# Fitting an antibody Fv to a peptidylprolyl isomerase

The site on this peptidylprolyl isomerase poses a mixed chemical problem. Aromatic and aliphatic side chains form a hydrophobic pocket, while the loops around it present polar side chains and exposed backbone. A binder has to bury the greasy surface without stranding the polar groups beside it.

Target sequence: MGVPQLDGLEVVVLAEGTGTRETKRGDQIEVHYTGTLLDGTKFDSSRDPNRGDPLAFKVGSGQVIKGWDEGLLGMKVGEKRKLTISPELAYGNQAVGPIIKANSTLVFDTELVNIK

Starting Fv: VH: DVQLQESGPSLVKPSQTLSLTCSVTGDSIGGYDMSWIRKFPGNRLEYMGYVLFFGSTYYNPSLKSRISITRDTSKNQYYLDLNSVTTEDTATYYCANFDLDYWGQGTLVTVSA VL: DIVLTQSPATLSVTPGNSVSLSCRASQSVDDYLHWYQQKSHESPRLLIKYASERLSGIPSRFSGSGSGTDFTLSINSVETEDFGMYFCQQSYSDFFTFGGGTKLEIK

Predicted starting complex, target first:
């Protein structure tokens, strides 16, 4: 059972990955994502025309918001997940940029591209 | 707690690009979204902009097309590029986390012919 | 831009006396107002967040008050280590701004 359970984090598997290796804390991973508010308003995507490269980081190590550090554990390469992340596991009572307002729930469509 | 250190040239000629690096080490809680701030002679602070861990950037409107802030997540480094500098860009440059509770030591950059 | 106006620009005080530093915002920032100290040759140091929340390790002689547009940083019984610059900063809007600073100096 690779899908994490945590209050304030909803994880929906949109597509299964392959192989047997699953992400664990400390893995260097590469992830494509599209971030939206609950109403669907997009604030960023690694797949925008001027981007294209997945985001690389060490999962479970505090290099990203808590909802990512927990929500991207137990993933297989090629797996896609929708993360719905409460403010407490994201930016809390702080507005970020012009789109993410204080106390925003964030939604990410994610795809695990690689585990290094 | 995170530890932040700015690095780059201390002298840049007018019209060139000022390029700085912020290296992030230590306990990374709270150190994933990064800001750049500068302090001018005369002690005025200016928030320059920030980059979120997933790549979104937001810039001070007064710096518009001159500024670029980026991140290399494999090196846990953050970069500031400020194009077309003038002597008015002479300042001490700081990186800090988004919440501004962890600051680097600052690096003085002088823009002079 | 939300403009933060700090007054006075310079405040001279004898150690042991108490002072109040003012920060006025051009529009309401609710309690999204933070206070920093910067001593000579040091980086800014966050003292008070959200108008009144003192950070761990900050002496209790520092306190913050206010909401909306008018904010005060109070230093009860100023010590010689307190001299330096003080800045307010707002995080209410999608882009942060700083006040112009108050220099606290020995009288």
């Amino acid at each position: 059972m690779g899908v994490p359970q945590l209050d304030g984090l909803e994880v929906v598997v949109l597509a299964e990955g392959t192989g047997t290796r699953e992400t664990k804390r400390g893995d260097q991973i590469e992830v494509h994502y599209t971030g939206t508010l609950l109403d669907g308003t997009k604030f960023d995507s690694s797949r925008d025309p001027n981007r294209g490269d997945p985001l690389a980081f060490k999962v479970g190590s505090g290099q990203v918001i808590k909802g990512w550090d927990e929500g991207l554990l137990g993933m297989k390469v090629g797996e896609k997940r929708k993360l719905t992340i409460s403010p407490e596991l994201a930016y809390g009572n702080q507005a970020v940029g012009p789109i993410i307002k204080a106390n925003s729930t964030l939604v990410f469509d994610t795809e695990l591209v690689n585990i290094k | 707690d995170v530890q932040l250190q700015e690095s780059g040239p201390s002298l840049v000629k007018p019209s060139q690009t000022l390029s700085l690096t912020c290296s992030v080490t230590g306990d990374s809680i709270g150190g994933y979204d990064m800001s750049w701030i500068r302090k001018f002679p005369g002690n005025r602070l200016e928030y320059m902009g920030y980059v979120l861990f997933f790549g979104s950037t937001y810039y001070n409107p007064s710096l518009k097309s001159r500024i670029s802030i980026t991140r290399d997540t494999s090196k846990n480094q953050y970069y500031l590029d400020l194009n077309s500098v003038t002597t008015e860009d002479t300042a001490t440059y700081y990186c800090a986390n988004f919440d501004l509770d962890y600051w680097g030591q600052g690096t003085l950059v002088t823009v002079s012919a | 831009d939300i403009v933060l106006t700090q007054s006075p620009a310079t405040l001279s005080v004898t150690p042991g006396n108490s002072v109040s530093l003012s920060c006025r915002a051009s529009q309401s920032v609710d309690d999204y107002l933070h206070w920093y100290q910067q001593k000579s040759h040091e980086s800014p140091r966050l003292l008070i967040k959200y108008a009144s929340e003192r950070l761990s390790g900050i002496p209790s002689r520092f306190s913050g008050s206010g909401s909306g547009t008018d904010f005060t940083l109070s230093i009860n019984s100023v010590e010689t280590e307190d001299f330096g610059m003080y800045f307010c900063q707002q995080s209410y809007s999608d882009f942060f701004t700083f006040g112009g600073g108050t220099k606290l100096e020995i009288k």

All structures and effects on binding described here come from computational prediction, with no laboratory measurement behind them. Residues are numbered sequentially along each chain, without a standard antibody scheme. Each round alters the incumbent, the best design so far, which at first is the starting Fv.

## Round 1: heavy-chain F53→Y

The F53→Y variant is predicted to bind much more weakly than the incumbent. Heavy-chain F53, in CDR-H2, rests against target L55, V64, I65 and W68. With tyrosine there, the Fv can no longer be placed reliably on the target. The added hydroxyl may be hard to accommodate in such nonpolar surroundings, and the incumbent stays.

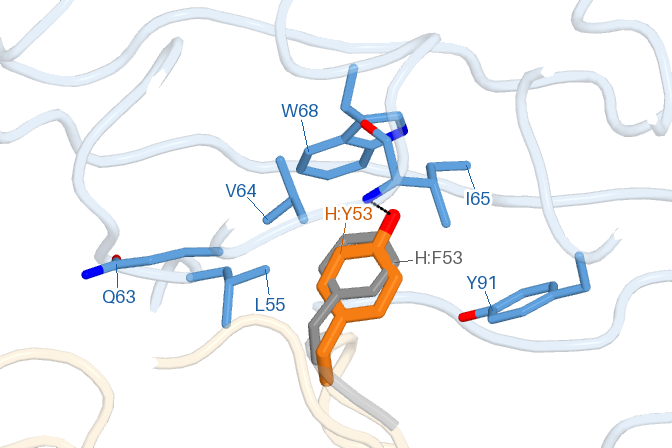
Heavy-chain F53→Y, with the old side chain in gray, the new one in orange, and target residues including L55, V64, I65 and W68 in blue. Dashes in these pictures mark polar contacts in a single prediction; only those that persist from model to model count as bonds in the text.

## Round 2: heavy-chain I29→D and F53→Y

Next to the incumbent, this pair is predicted to bind far worse. Heavy-chain I29, in CDR-H1, only grazes target G62, and aspartate replaces its hydrocarbon with a charge. No dependable binding geometry emerges. Since F53→Y is already very costly alone, the effect of I29→D cannot be read, and both are dropped.

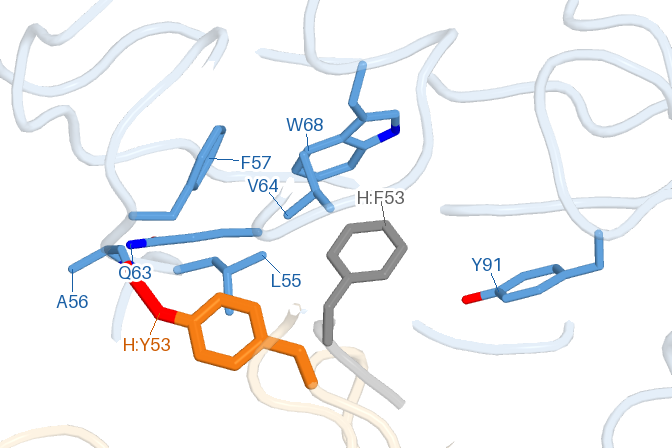
Heavy-chain F53→Y beside target L55, V64, W68 and Y91.

## Round 3: heavy-chain F54→L and light-chain D94→E

In the model, these substitutions seem to hurt binding. Heavy-chain F54, in CDR-H2, lies against target Y33, F43 and D44, and its backbone hydrogen-bonds to Y33 and R51. Leucine keeps the backbone bonds and the Y33 contact, but trades F43 and D44 for W68 and F108.

In CDR-L3, light-chain E94 touches target G97 and P98 as the aspartate does, and light-chain Y50 gains a hydrogen bond to target Q94. Losing the aromatic ring is a plausible cost, though the two substitutions cannot be separated. Neither is kept.

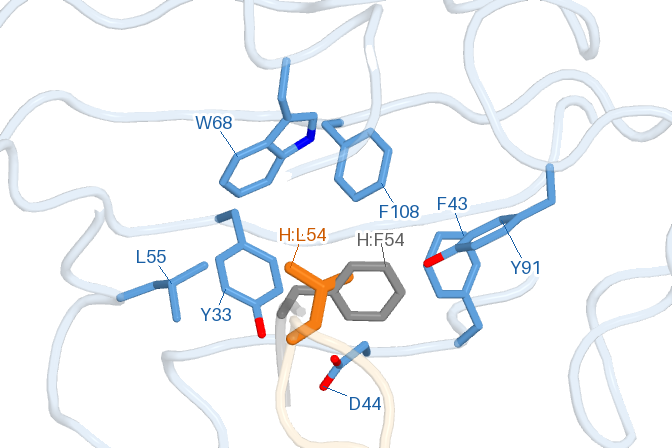
Heavy-chain F54→L among target Y33, F43, D44, W68 and F108.

## Round 4: heavy-chain S28→T and F53→M

This variant is expected to show far weaker binding than the incumbent. Heavy-chain S28, in CDR-H1, merely brushes target S61 and G62, whereas F53 is well embedded in the hydrophobic pocket. With threonine and methionine in their places, the docking becomes uncertain. The missing ring is the likelier cause, but this round alone cannot establish that. The pair is set aside.

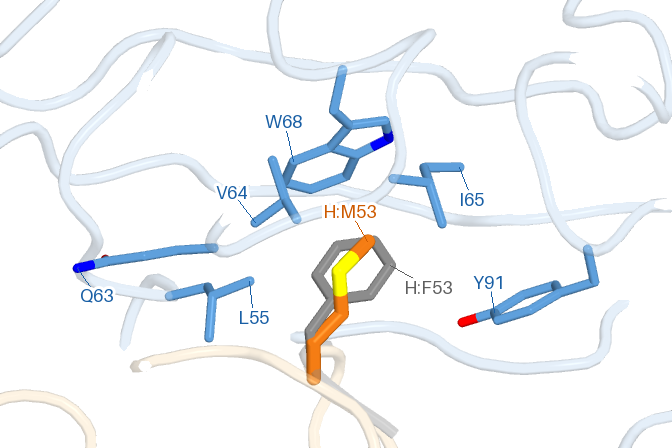
Heavy-chain F53→M with target L55, V64, I65 and W68.

## Round 5: heavy-chain F53→Y and light-chain S91→R

Compared with the incumbent, the computed binding is much worse. Light-chain S91, in CDR-L3, hydrogen-bonds to target Q94 through both backbone and side chain, and arginine would need far more room there. The model offers no trustworthy arrangement of the complex. F53→Y could account for that by itself, so little is learned about arginine, and the incumbent stands.

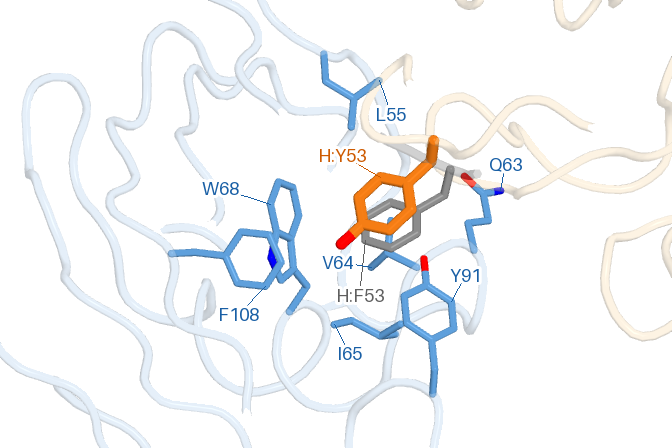
Heavy-chain F53→Y near target L55, V64, I65, W68 and F108.

## Round 6: heavy-chain F54→Y and light-chain D94→E

This combination appears to hurt predicted binding. Heavy-chain Y54 preserves the phenylalanine's contacts with target Y33, F43 and D44, along with the backbone bonds to Y33 and R51. Light-chain E94 still meets target G97 and P98, and light-chain Y50 now touches target N93.

The contacts do not explain the decline. D94→E is shared with round 3 and could contribute in both, but neither round isolates it. The pair is discarded.

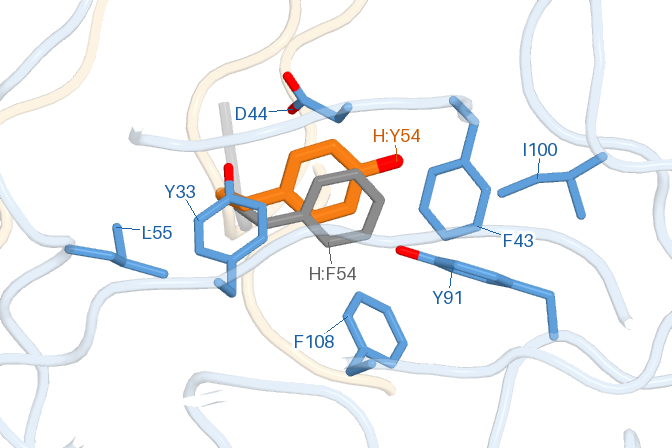
Heavy-chain F54→Y alongside target Y33, F43, D44 and I100.

## Round 7: heavy-chain D33→E

The D33→E variant is predicted to bind more weakly than the incumbent. Heavy-chain D33, in CDR-H1, touches target Y91 and hydrogen-bonds to it, and glutamate does the same. The contacts give no reason for the loss, although a longer, more flexible side chain may pay more to hold the same bond. Aspartate stays.

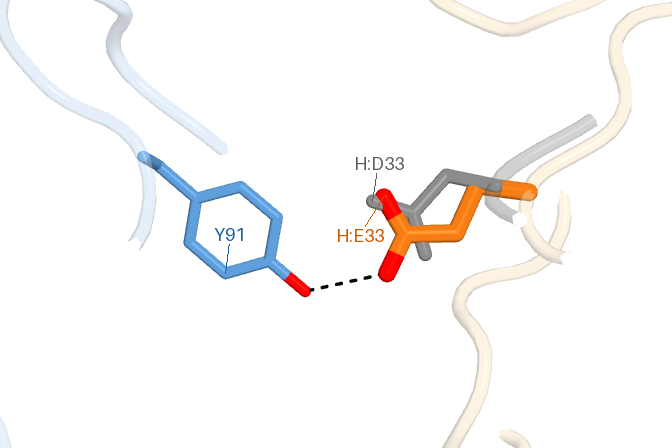
Heavy-chain D33→E next to target Y91.

## Round 8: heavy-chain L52→F

Next to the incumbent, the L52→F variant is modelled as binding far worse. Heavy-chain L52, in CDR-H2, makes a nonpolar contact with target V96. Phenylalanine is also nonpolar, yet it leaves the Fv without a well-defined position on the target. The larger, rigid ring probably does not fit, and leucine is retained.

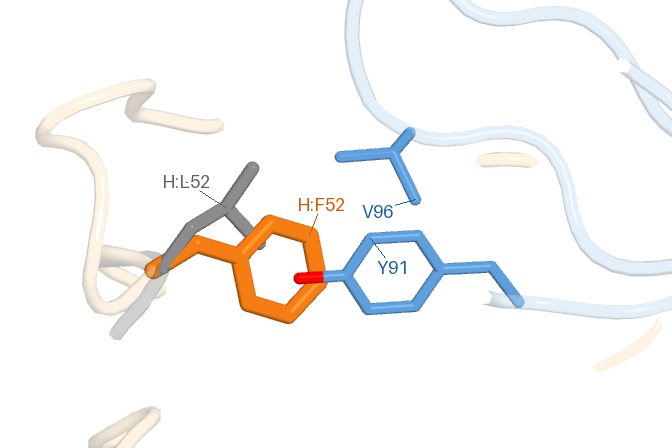
Heavy-chain L52→F with target Y91 and V96.

## Round 9: heavy-chain Y32→M

In the prediction, Y32→M seems to hurt binding badly. Heavy-chain Y32, in CDR-H1, leans on target Q63 and V64 in a loop bordering the pocket. With methionine, no convincing complex is found. A long, flexible side chain may sit poorly against this loop, and the substitution is dropped.

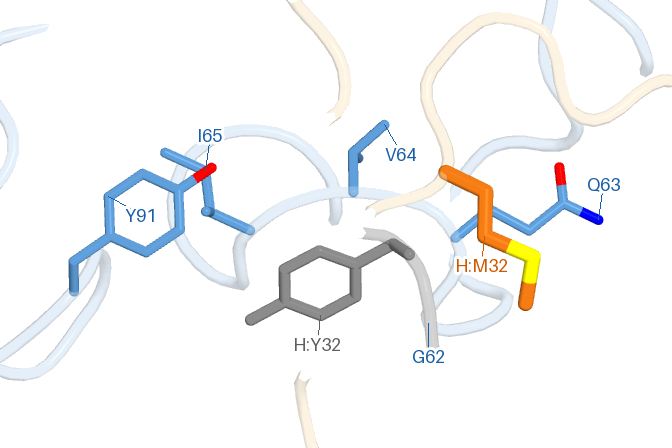
Heavy-chain Y32→M facing target G62, Q63, V64 and I65.

## Round 10: light-chain Y32→N

The Y32→N variant is expected to bind on par with the incumbent. Light-chain Y32, in CDR-L1, lies against target N93 and hydrogen-bonds to its backbone, whereas asparagine hardly reaches it. The tyrosine's interactions therefore seem to add little net benefit, perhaps because water can replace them. With no gain, the incumbent remains.

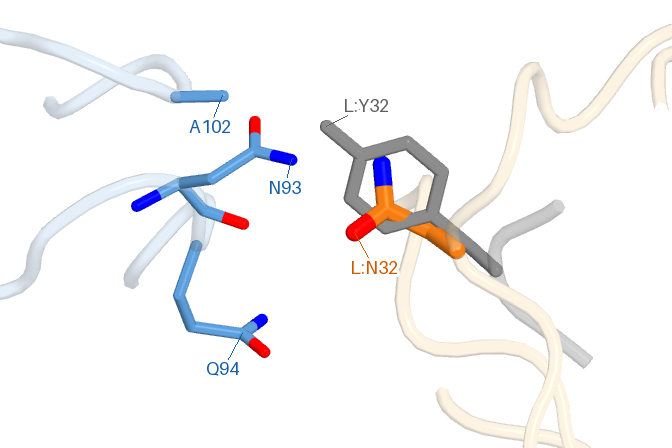
Light-chain Y32→N near target N93, Q94 and A102.

## Round 11: heavy-chain Y32→T

Relative to the incumbent, the Y32→T variant is predicted to bind worse. Threonine keeps contact with target Q63 and adds a hydrogen bond to its backbone, but loses the tyrosine's contact with V64. Light-chain Y50 also comes up against target N93. The drop is milder than with methionine, yet the new interactions apparently do not repay the lost packing. Threonine is not adopted.

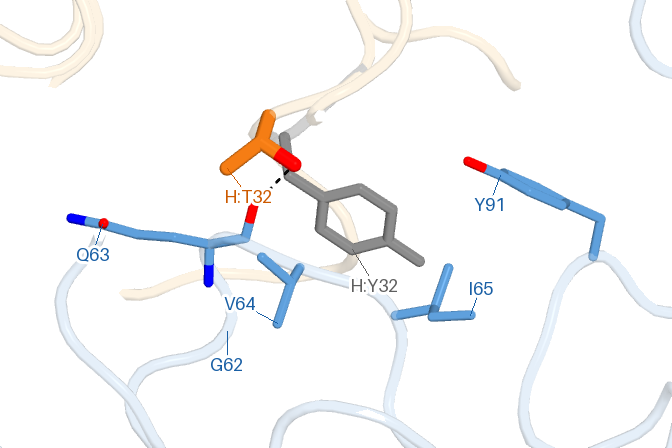
Heavy-chain Y32→T beside target G62, Q63 and V64.

## Round 12: light-chain D94→T

In the model, D94→T seems not to matter for binding. Light-chain D94 sits against target G97 and P98. Threonine stays on G97 and hydrogen-bonds to its backbone, while giving up P98. The trade looks even, which suggests that a negative charge is not required here. The incumbent is unchanged.

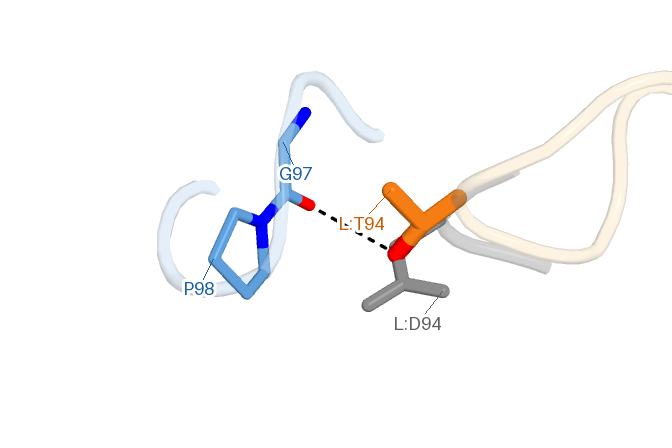
Light-chain D94→T with target G97 and P98.

## Round 13: heavy-chain F53→M

The F53→M variant is expected to show much weaker binding than the incumbent. The phenylalanine's packing against target L55, V64, I65 and W68 gives way to an unresolved binding mode, so round 4's result can arise without S28→T. Methionine is nonpolar but lacks the ring, and tyrosine has the ring but adds a hydroxyl. The pocket seems to select for both shape and nonpolarity, and phenylalanine stays.

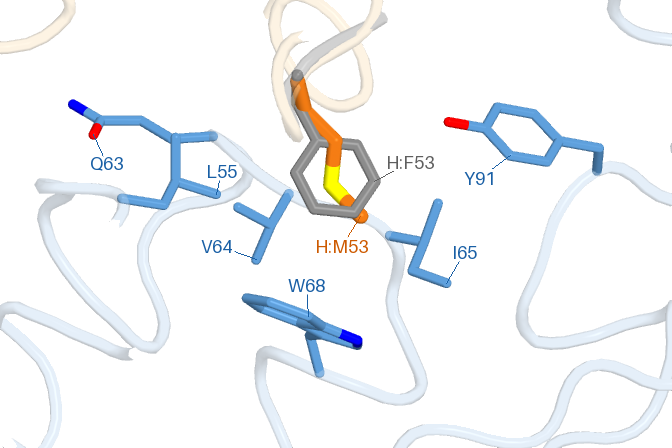
Heavy-chain F53→M amid target L55, V64, I65 and W68.

## Round 14: light-chain D31→N

Next to the incumbent, the D31→N variant is computed to bind better. Light-chain position 31, in CDR-L1, makes no persistent contact with the target as either residue, so contacts do not explain the gain. Removing the charge might alter the loop's shape or longer-range electrostatics. This variant becomes the incumbent.

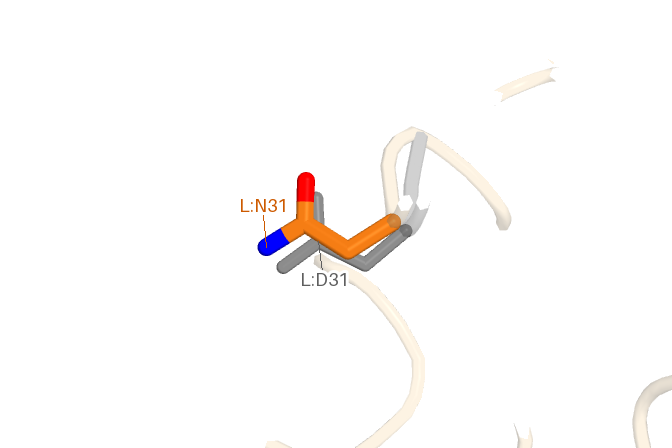
Light-chain D31→N, with no target residue close enough to be drawn.

## Round 15: heavy-chain F98→G

F98→G appears to hurt predicted binding severely. Heavy-chain F98, in CDR-H3, presses against target Q94 and V96. Glycine removes the whole side chain, and the Fv's placement becomes unreliable. An empty space and a looser loop are both plausible causes. The D31→N design remains the incumbent.

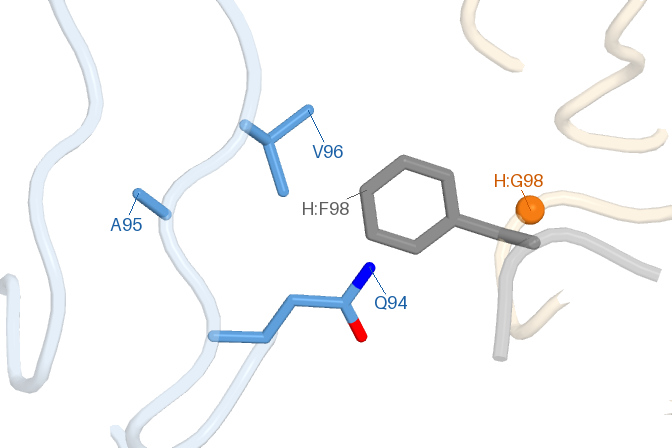
Heavy-chain F98→G beside target Q94, A95 and V96.

## Round 16: light-chain Y32→H

The Y32→H variant is expected to show stronger binding than the incumbent. In the design carrying D31→N, light-chain Y32 only skims target N93 and A102. Histidine settles against N93 and hydrogen-bonds to it, while light-chain D94 gains contact with target A95 and V96.

A compact polar ring may reach N93 better than asparagine does while fitting more easily than tyrosine, although asparagine was tried before D31→N was in place. Histidine is carried forward.

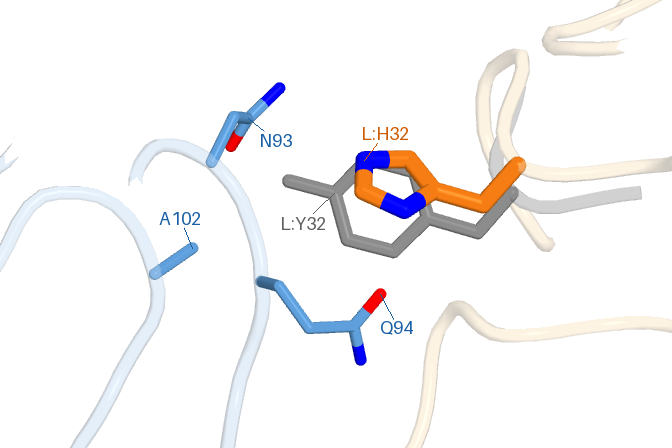
Light-chain Y32→H with target N93, Q94 and A102.

## Round 17: heavy-chain Y32→G and F54→W

Against the incumbent, this pair is predicted to bind better. Heavy-chain Y32, which by now touches target Q63, V64 and I65, gives way to a glycine that forms a backbone-to-backbone hydrogen bond with target G62. Having no side chain may permit a close approach that methionine and threonine do not.

Heavy-chain W54 keeps the contacts with target Y33, F43 and D44 and extends to Y91 and I100, so the larger ring plausibly fills more of the pocket. Its backbone bond to R51 survives, but the one to Y33 does not. Also lost are the hydrogen bond from heavy-chain S56 to target D44 and the contacts of light-chain D94 with target A95 and V96.

Neither substitution is tested alone, so the gain belongs to the pair, and both are kept.

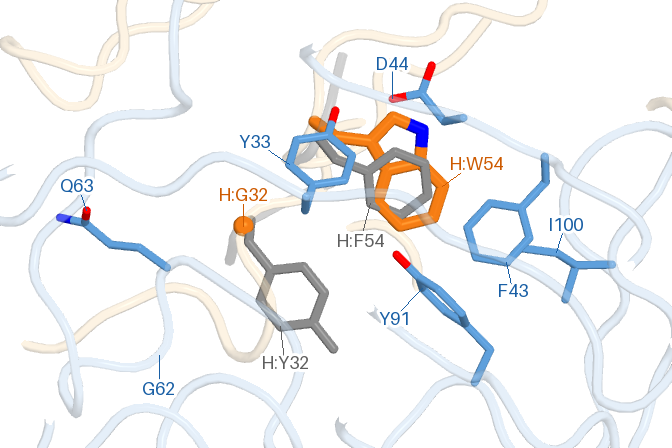
Heavy-chain F54→W and Y32→G with target Y33, F43, D44, G62, Y91 and I100.

## The resulting design

The best design overall combines heavy-chain Y32→G and F54→W with light-chain D31→N and Y32→H. It is predicted to bind far better than the starting Fv, and its interface is modelled with confidence.

Final Fv: VH: DVQLQESGPSLVKPSQTLSLTCSVTGDSIGGGDMSWIRKFPGNRLEYMGYVLFWGSTYYNPSLKSRISITRDTSKNQYYLDLNSVTTEDTATYYCANFDLDYWGQGTLVTVSA VL: DIVLTQSPATLSVTPGNSVSLSCRASQSVDNHLHWYQQKSHESPRLLIKYASERLSGIPSRFSGSGSGTDFTLSINSVETEDFGMYFCQQSYSDFFTFGGGTKLEIK

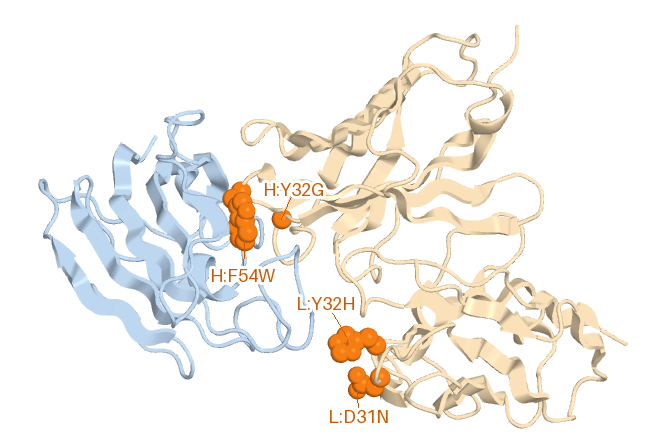
The whole final complex, with the target in pale blue, the binder in pale orange, and side chains that differ from the start as orange spheres.

## What this target wants from a binder

The predictions favor an interface built on closely fitted hydrophobic side chains. Heavy-chain position 53 suits phenylalanine, set against target L55, V64, I65 and W68. Heavy-chain L52 and F98 cover target V96, the first apparently limited in size and the second needing some bulk. At heavy-chain 54, tryptophan reaches from target Y33 and F43 to Y91 and I100. It is favored together with glycine at heavy-chain 32, which meets the backbone of target G62.

Around this core, the models favor compact polar groups: heavy-chain D33 for target Y91, light-chain H32 for the backbone of target N93, and a neutral asparagine at light-chain 31. Light-chain S91 bonds to target Q94, and heavy-chain Y50 and Y58 engage target G97 and P98, though none of these three is varied alone.

The predictions argue against tyrosine or methionine at heavy-chain 53, phenylalanine at 52, glycine at 98, glutamate at 33, and methionine or threonine at 32. Leucine or tyrosine at heavy-chain 54 is disfavored when paired with light-chain E94. Across these rounds, an added hydrogen bond does not by itself improve predicted binding, and even a conservative substitution can be costly where the fit is close.